How do you grip a protein surface where alanines and exposed backbone sit beside long, charged side chains? The small residues offer little to hold, while the charged ones are costly to pull out of water. That is the problem at this mostly helical site on tRNA (guanine-N(7)-)-methyltransferase, and the binder facing it is a nanobody. Every structure here is computed, and every statement about binding is inferred from those models rather than measured.

The target sequence: MTDTQKSPFDPNPPRRNFYGRRQGKTLRRSQKGYLSEDLGELRPKGISIEENPERRAIDPVSIFGDDRPIWLEVGFGGGEHMVHMAATYPEIGILGCEPFINGVAMLLGKIRAAGVSNVSVYPGDARDVMDVMPDNSISRAFLMYPDPWPKARHHRRRFVTPEHLLPLARVMRPGAEFRVATDIPDYVRQTLEEVPLAGFDLVREGPEPWEDWISTRYEQKALREGRAPHYVTFRRQG

The starting nanobody: DVQLQESGGGLVQAGGSLRLSCAASGSLSSMNIVGWWRQAPGKEREFVARILSSGSTYLADSVKGRFTISIDSAENTLALQMNRLKPEDTAVYYCFALDGDVYWGQGTQVTVSS

In silico complex, binder last:
């Protein structure tokens, strides 16, 4: 953050309200190398306001070079779930968004190690992606352990608000799944209230994860501390 | 931290077979993804194979049909069975494990003579 060298991230971001952290602790040399060398090849083009100031819709084929289904992960964190999805489903394109640069660097290291090639990495706000993706272009979306914002005055900052959910519904195709995992009871409450209002049907919710779930380090910590994960599946109305 | 140690490398004639093993200090069956990379002299590193905790496997096209990846849960070892070896399979082979973080072994040399 205090480094004045050019960063692959926007040094003067637009005034969209992003409340989470963009950078944490100092990156290791290997992590800086991933950002400078790997990210450019994996980054989707025409997404940021700088690259696309008129917010023109992009062609989804341009992201992976063909018409494969695209799944969106919002806030992939350190990338454990995103790499797991990519490795599990080689025929699917996994598009991830994460404004926290340390998370992006961690994901790039995992991509390198796992040898997955069906990934595209946007180091920014998911709304930048949703703004320029055409209607009905996303086949599945994930919101895994989002920032909890526990104080009531901050609940408008949560992803499960109309500002985020309405664009998400627009880009997701009818019948597509939206999956949410959280260990915060009040986040579960808000999810169950807000997501259906934005054009989704509740399919199921409860303590049991999806068959293709991977228990992340965050989830393992939550379990050790006595917090119970909750898993919710929605389907985009049709 | 997970520690990984490869073994089973060596010199083999073209057409021969070799079995690599990777021992781990932690349970391999609980890791999300484990697998193998290789790097030939003067070349970029190359993905070889991976196996997921579900048991699903994926092999690079260059080795598909010749190599097999497996986990022996009883011995807690990752194996790479390499058959019909070619000179172009000559490389240092590294095992990796991905479990929140990425862990690498030190590598084992495989040399395939013609």
């Amino acid at each position: 953050m205090t480094d004045t060298q050019k960063s692959p991230f926007d040094p003067n971001p637009p005034r969209r309200n992003f409340y989470g952290r963009r950078q944490g602790k100092t990156l290791r040399r290997s992590q800086k190398g991933y950002l400078s060398e790997d990210l450019g090849e994996l980054r989707p083009k025409g997404i940021s306001i700088e690259e696309n100031p008129e917010r023109r819709a992009i062609d989804p084929v341009s992201i992976f070079g063909d018409d494969r289904p695209i799944w969106l992960e919002v806030g992939f964190g350190g990338g454990e779930h995103m790499v797991h999805m990519a490795a599990t489903y080689p025929e699917i394109g996994i598009l991830g968004c994460e404004p926290f640069i340390n998370g992006v660097a961690m994901l790039l290291g995992k991509i390198r190690a796992a040898g997955v090639s069906n990934v595209s990495v946007y180091p920014g706000d998911a709304r930048d992606v949703m703004d320029v993706m055409p209607d009905n272009s996303i086949s599945r979306a994930f919101l895994m352990y989002p920032d909890p914002w526990p104080k009531a005055r901050h609940h408008r900052r949560r992803f499960v608000t109309p500002e985020h959910l309405l664009p998400l519904a627009r880009v997701m195709r009818p019948g597509a799944e939206f999956r949410v995992a959280t260990d915060i009871p009040d986040y579960v409450r808000q999810t169950l209230e807000e997501v259906p209002l934005a054009g989704f049907d509740l399919v199921r919710e409860g303590p049991e994860p999806w068959e293709d779930w991977i228990s992340t380090r965050y989830e393992q910590k939550a379990l050790r501390e006595g917090r119970a994960p909750h898993y919710v599946t929605f389907r985009r109305q049709g | 931290d997970v520690q990984l140690q490869e073994s089973g490398g060596g010199l083999v004639q073209a057409g021969g077979s070799l079995r690599l093993s990777c021992a781990a200090s932690g349970s391999l069956s609980s890791m999300n993804i484990v697998g193998w990379w290789r790097q030939a002299p003067g070349k970029e590193r190359e993905f070889v194979a991976r196996i997921l905790s579900s048991g699903s496997t994926y092999l690079a096209d260059s080795v598909k049909g010749r190599f097999t990846i497996s986990i022996d849960s009883a011995e807690n070892t990752l194996a790479l069975q390499m058959n019909r070896l070619k000179p172009e399979d000559t490389a240092v082979y590294y095992c990796f494990a991905l479990d929140g973080d990425v862990y690498w072994g030190q590598g084992t040399q495989v040399t395939v003579s013609s």

Residues are numbered sequentially along each chain, with no antibody numbering scheme. The nanobody meets the site with its three variable loops (CDR1, CDR2 and CDR3) and part of its framework. Each step makes a change to the parent sequence, meaning the best design so far, and is judged against it.

We begin with N32A in CDR1. The binder's N32 hydrogen-bonds to target H84 and rests against both H84 and I214. The variant is predicted to bind far worse, and the change is dropped. It has no reliable modelled placement on the target, perhaps because alanine gives up both the polar group and much of the bulk.

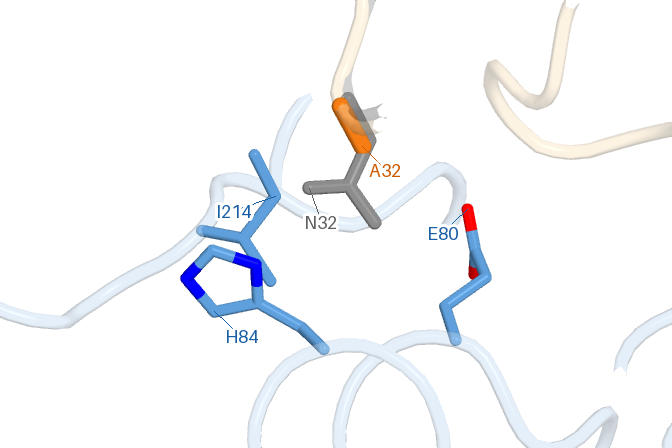
N32A near target E80, H84 and I214, with the old side chain gray, the new one orange and target residues blue. In every panel, a dashed line is a polar contact in that particular model; the description keeps to bonds found in a majority of the models.

Next door, I33P replaces an isoleucine that only grazes target V83, A87 and A114. This is a far poorer predicted binder, with no convincing docked arrangement, so I33 stays. Since little direct contact is at stake, the likelier cause is the backbone: proline restricts its angles and removes an amide hydrogen, which could distort CDR1.

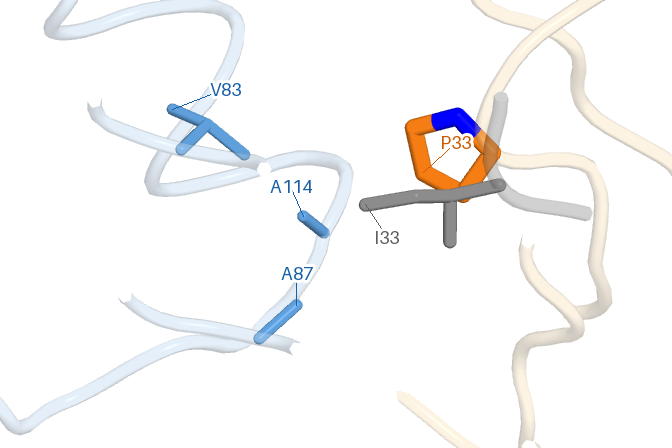
I33P, shown with target V83, A87 and A114.

N32I returns to the asparagine that touches target H84 and I214. The design is predicted to bind far better and becomes the parent sequence. Isoleucine loses the hydrogen bond but lies against target E80, H84 and I214. Elsewhere, binder I33 settles onto target A87, and binder D99 gains a salt bridge to target R217. A larger nonpolar side chain here seems to help seat the neighboring residues too.

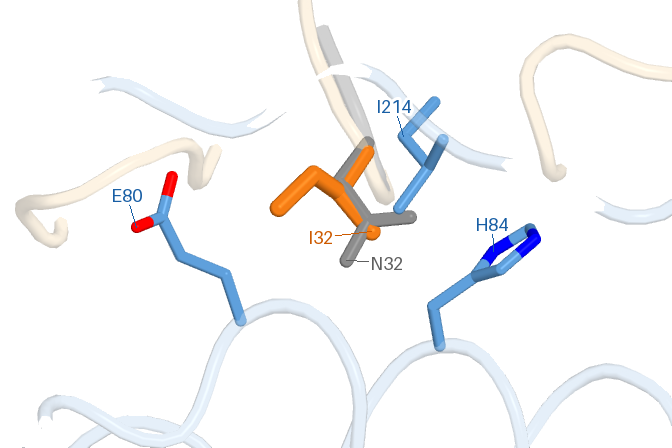
N32I among target E80, H84 and I214, with the old binder laid onto the new pose.

In CDR2, S53R changes a serine that scarcely reaches target I214. The result is a better predicted binder, and R53 is carried forward. The arginine makes fuller contact with I214, probably because its long hydrocarbon stem spans a gap that serine cannot. No salt bridge appears for its charged tip.

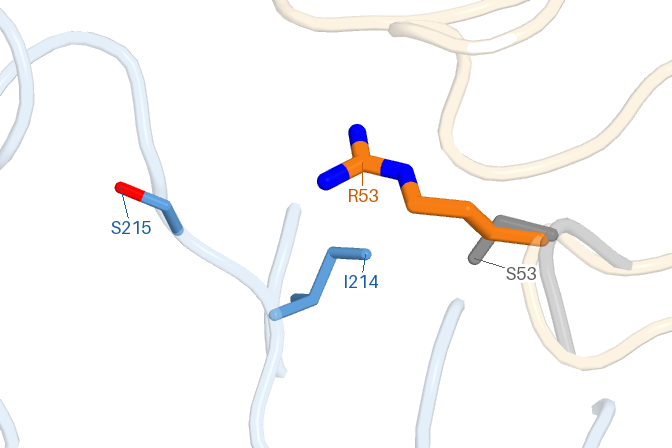
S53R beside target I214 and S215.

R53F then swaps that arginine, lying on target I214, for an aromatic ring. The variant is predicted to bind worse and is set aside. Phenylalanine also touches I214, so the contacts alone don't explain the difference. The position may be partly exposed to water, where a polar end would help.

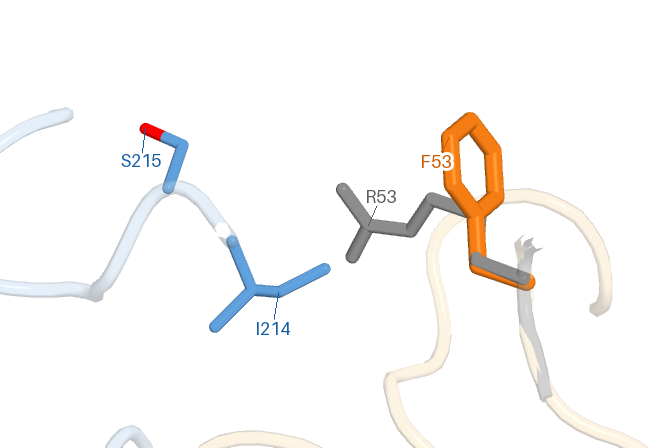
R53F, with target I214 and S215 drawn.

The next step, D99S, alters a CDR3 aspartate that forms a salt bridge with target R217. Serine makes a poorer predicted binder, and D99 is retained. The new side chain only brushes target E80 and K110. Being short and neutral, it cannot replace the charge pair, which plausibly accounts for the loss.

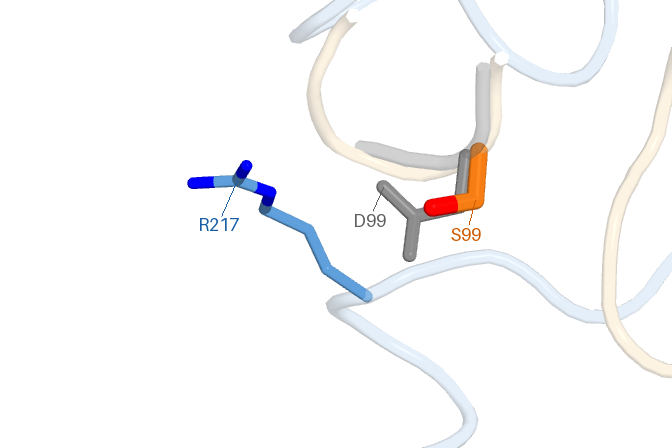
D99S and the target's R217.

D101S makes the same substitution at the other binder aspartate paired with target R217. This design is predicted to bind far worse and is discarded. Its position on the target becomes uncertain. Comparing the two serine variants suggests that D101 is the more important anchor for CDR3.

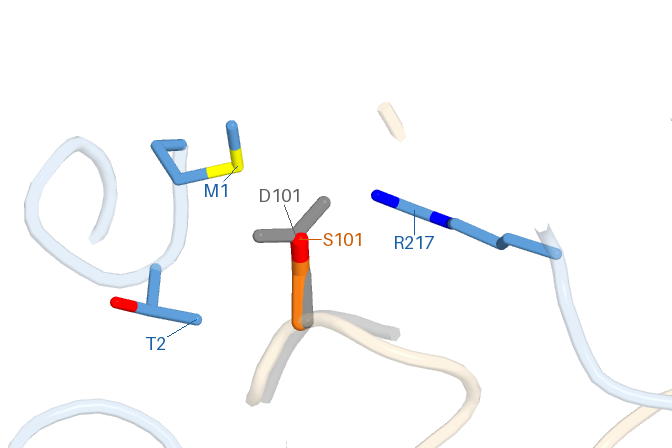
D101S near target M1, T2 and R217, with the variant laid onto the earlier design's pose.

Back in CDR2, L52F replaces a leucine nestled against target A87 and T88. The outcome is a much poorer predicted binder, so leucine remains. No trustworthy complex emerges, and one possible reason is that a broad, rigid ring cannot fit where leucine meets the helix.

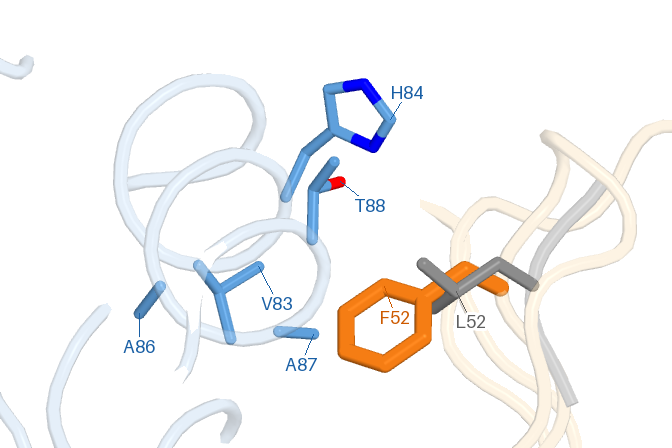
L52F with target V83, H84, A86, A87 and T88, the variant laid onto the earlier design's pose.

L98I rearranges a CDR3 side chain that leans on target K110. The variant is predicted to bind better, and I98 joins the parent sequence. It keeps K110 and adds target A113 and A114. Leucine and isoleucine are the same size, so the gain probably comes from shape: branching nearer the backbone may put a methyl group within reach of the alanines.

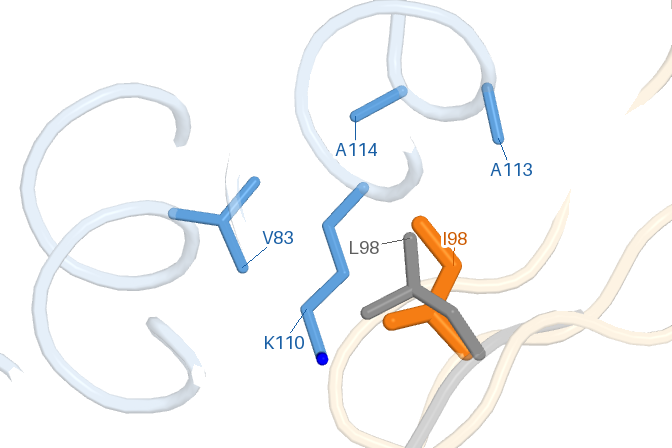
L98I among target V83, K110, A113 and A114.

R50S shortens a CDR2 arginine that lies against target A87 and hydrogen-bonds to the backbone of A114 and G115. The nanobody is now predicted to bind far worse, and the change is rejected. The model finds no dependable way to dock it. Serine is presumably too short to supply either the packing or those hydrogen bonds.

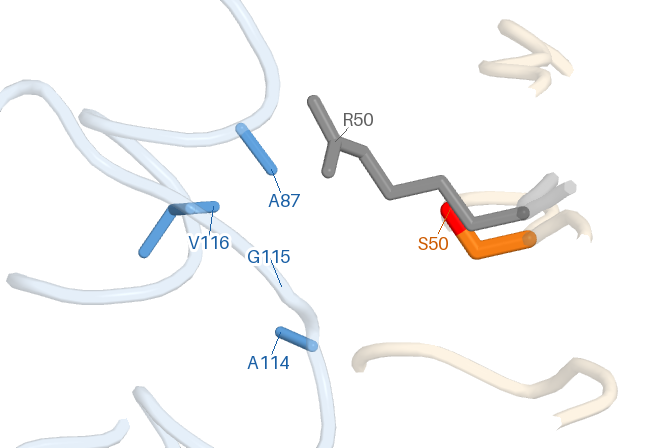
R50S, shown with target A87, A114, G115 and V116.

In the framework, F96W enlarges the ring that covers target A113 and A114. It yields a far poorer predicted binder, so F96 stays. Tryptophan still touches both alanines, but the nanobody shifts, and binder R45 loses its contact with target R112. That separation removes packing but also parts two like charges, so its net effect is unclear. The bigger ring may be nudging the whole interface out of register.

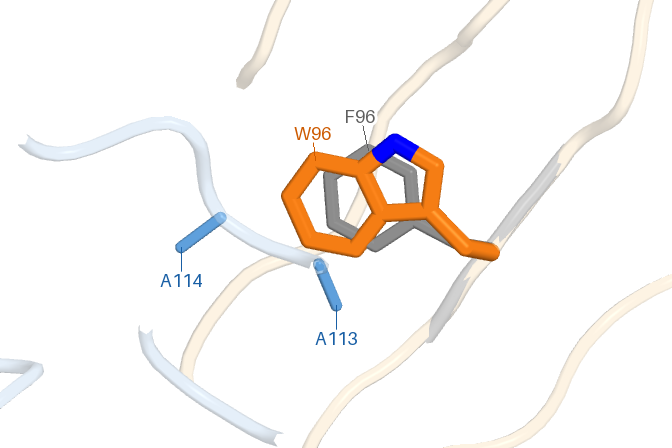
F96W against target A113 and A114.

R53W puts tryptophan in place of the arginine on target I214. This variant is predicted to bind worse, leaving the parent sequence as it is. The I214 contact survives, as it does with phenylalanine, and the extra ring surface finds no new partner. More hydrophobic bulk apparently does not help here.

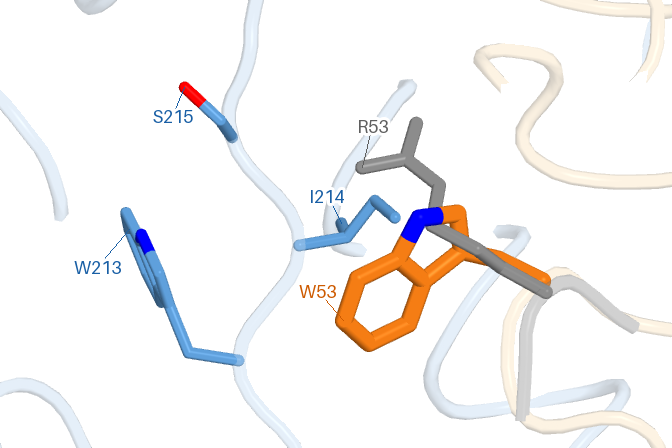
R53W near target W213, I214 and S215.

With L52I, the leucine touching target A87 and T88 becomes its isomer. The design is predicted to bind about as well as the parent sequence, which keeps L52. Isoleucine holds on to T88, though both it and binder R50 lose contact with A87. A side chain of similar size seems acceptable even when the fine packing differs.

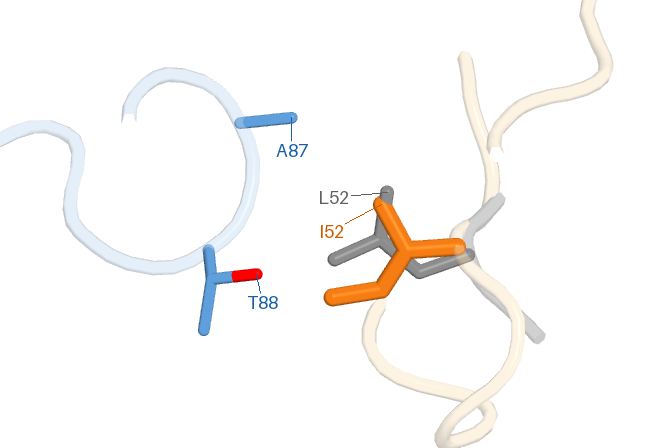
L52I at target A87 and T88, with the old binder laid onto the new pose.

L52Y places tyrosine at the same spot, where leucine meets target A87 and T88. It is a far poorer predicted binder and goes no further. As with phenylalanine, the model cannot settle on a bound arrangement. With both aromatics disfavored and isoleucine tolerated, limited room is the simplest reading.

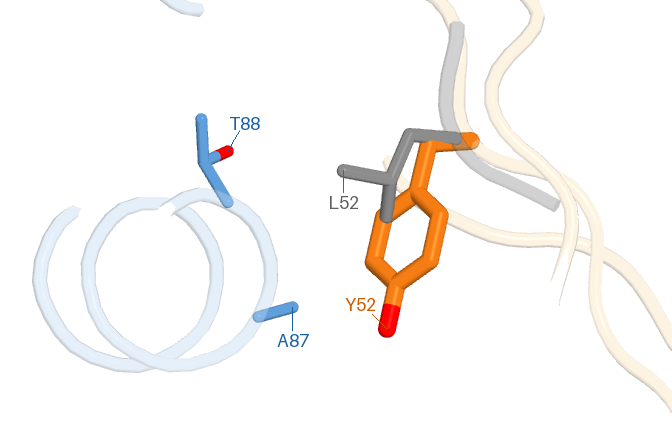
L52Y beside target A87 and T88.

R53H exchanges the arginine resting on target I214 for histidine. The two are roughly equal as predicted binders, and R53 remains. Histidine contacts I214 as well. Arginine and histidine both combine reach with polarity, which may be what separates them from short serine and from the greasier phenylalanine and tryptophan.

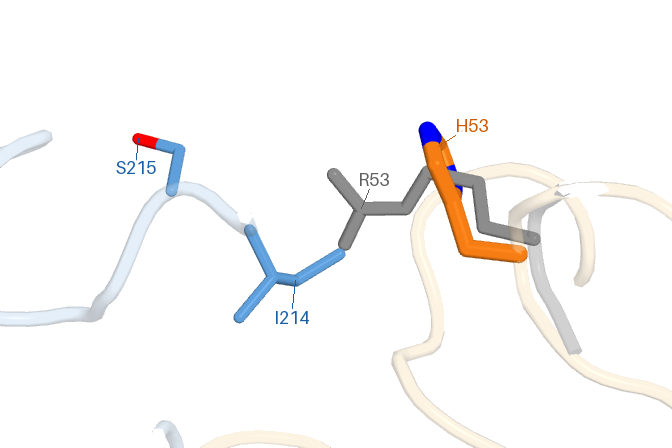
R53H next to target I214 and S215.

I32L moves the branch point of the CDR1 residue that touches target E80, H84 and I214. The variant is predicted to bind worse, so I32 is kept. Leucine retains E80 and I214 but loses H84, and the nanobody shifts on the target. Hydrophobicity alone seems insufficient, with isoleucine's shape likely fitting H84 more closely.

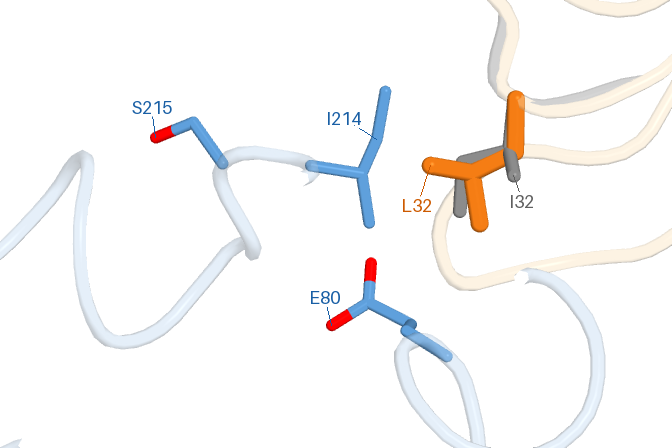
I32L with target E80, I214 and S215, the old binder laid onto the new pose.

R50F substitutes a ring for the arginine that contacts target A87 and the backbone of A114 and G115. This design is predicted to bind far worse and is not adopted. Phenylalanine keeps A87 but cannot make the hydrogen bonds, and binder F47 comes away from A114 and G115. New hydrogen bonds, from the binder's G100 backbone to target E80 and from binder W104 to target S7, do not compensate. Together with R50S, this points to arginine's grip on the target backbone as the feature that matters.

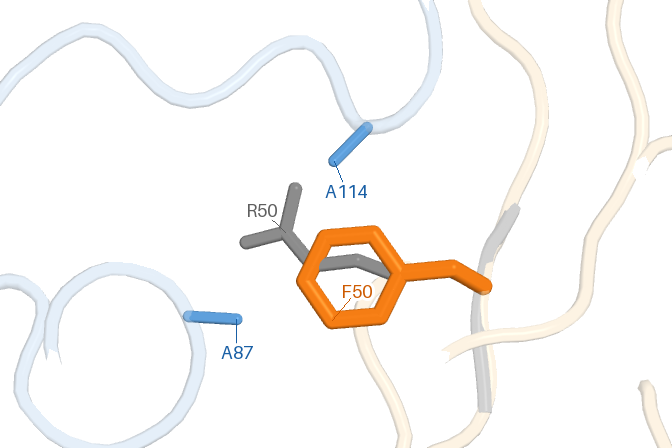
R50F at target A87 and A114, with the old binder laid onto the new pose.

The best design overall is N32I+S53R+L98I. It is predicted to bind far better than the starting nanobody, and its interface is modelled with confidence.

Its sequence: DVQLQESGGGLVQAGGSLRLSCAASGSLSSMIIVGWWRQAPGKEREFVARILRSGSTYLADSVKGRFTISIDSAENTLALQMNRLKPEDTAVYYCFAIDGDVYWGQGTQVTVSS

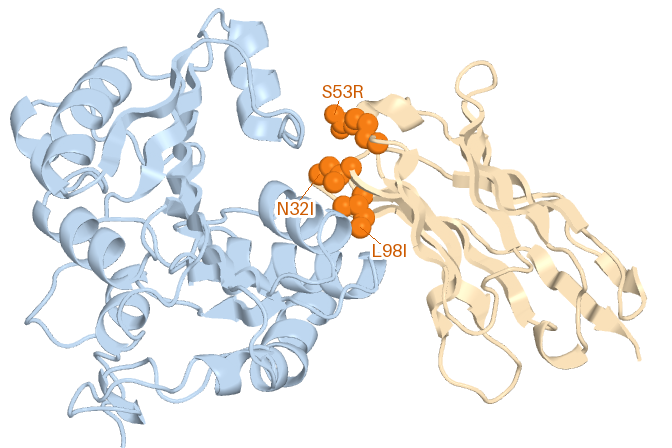
The whole final complex, with the target pale blue, the binder pale orange and the side chains changed by N32I+S53R+L98I as orange spheres.

For this target, the predictions favor closely fitted nonpolar side chains supported by a few polar anchors. Isoleucine is preferred to leucine at binder position 32, against target E80, H84 and I214, and at position 98, against K110, A113 and A114. Binder F96 covers the same two alanines, while position 52 suits leucine or isoleucine beside target T88. The binder's W37, F47, V102 and W104 also pack around the target's A113 to G115 stretch, though no step tests them.

The favored polar anchors are binder R50, which hydrogen-bonds to the target backbone at A114 and G115, and binder D99 and especially D101, which pair with target R217. Position 53 does best with a polar side chain that can reach target I214, such as arginine or histidine. The predictions argue against removing those anchors, shrinking position 32 to alanine or putting proline at 33. They also disfavor added aromatic bulk: phenylalanine or tyrosine at 52, phenylalanine or tryptophan at 53, and tryptophan at 96.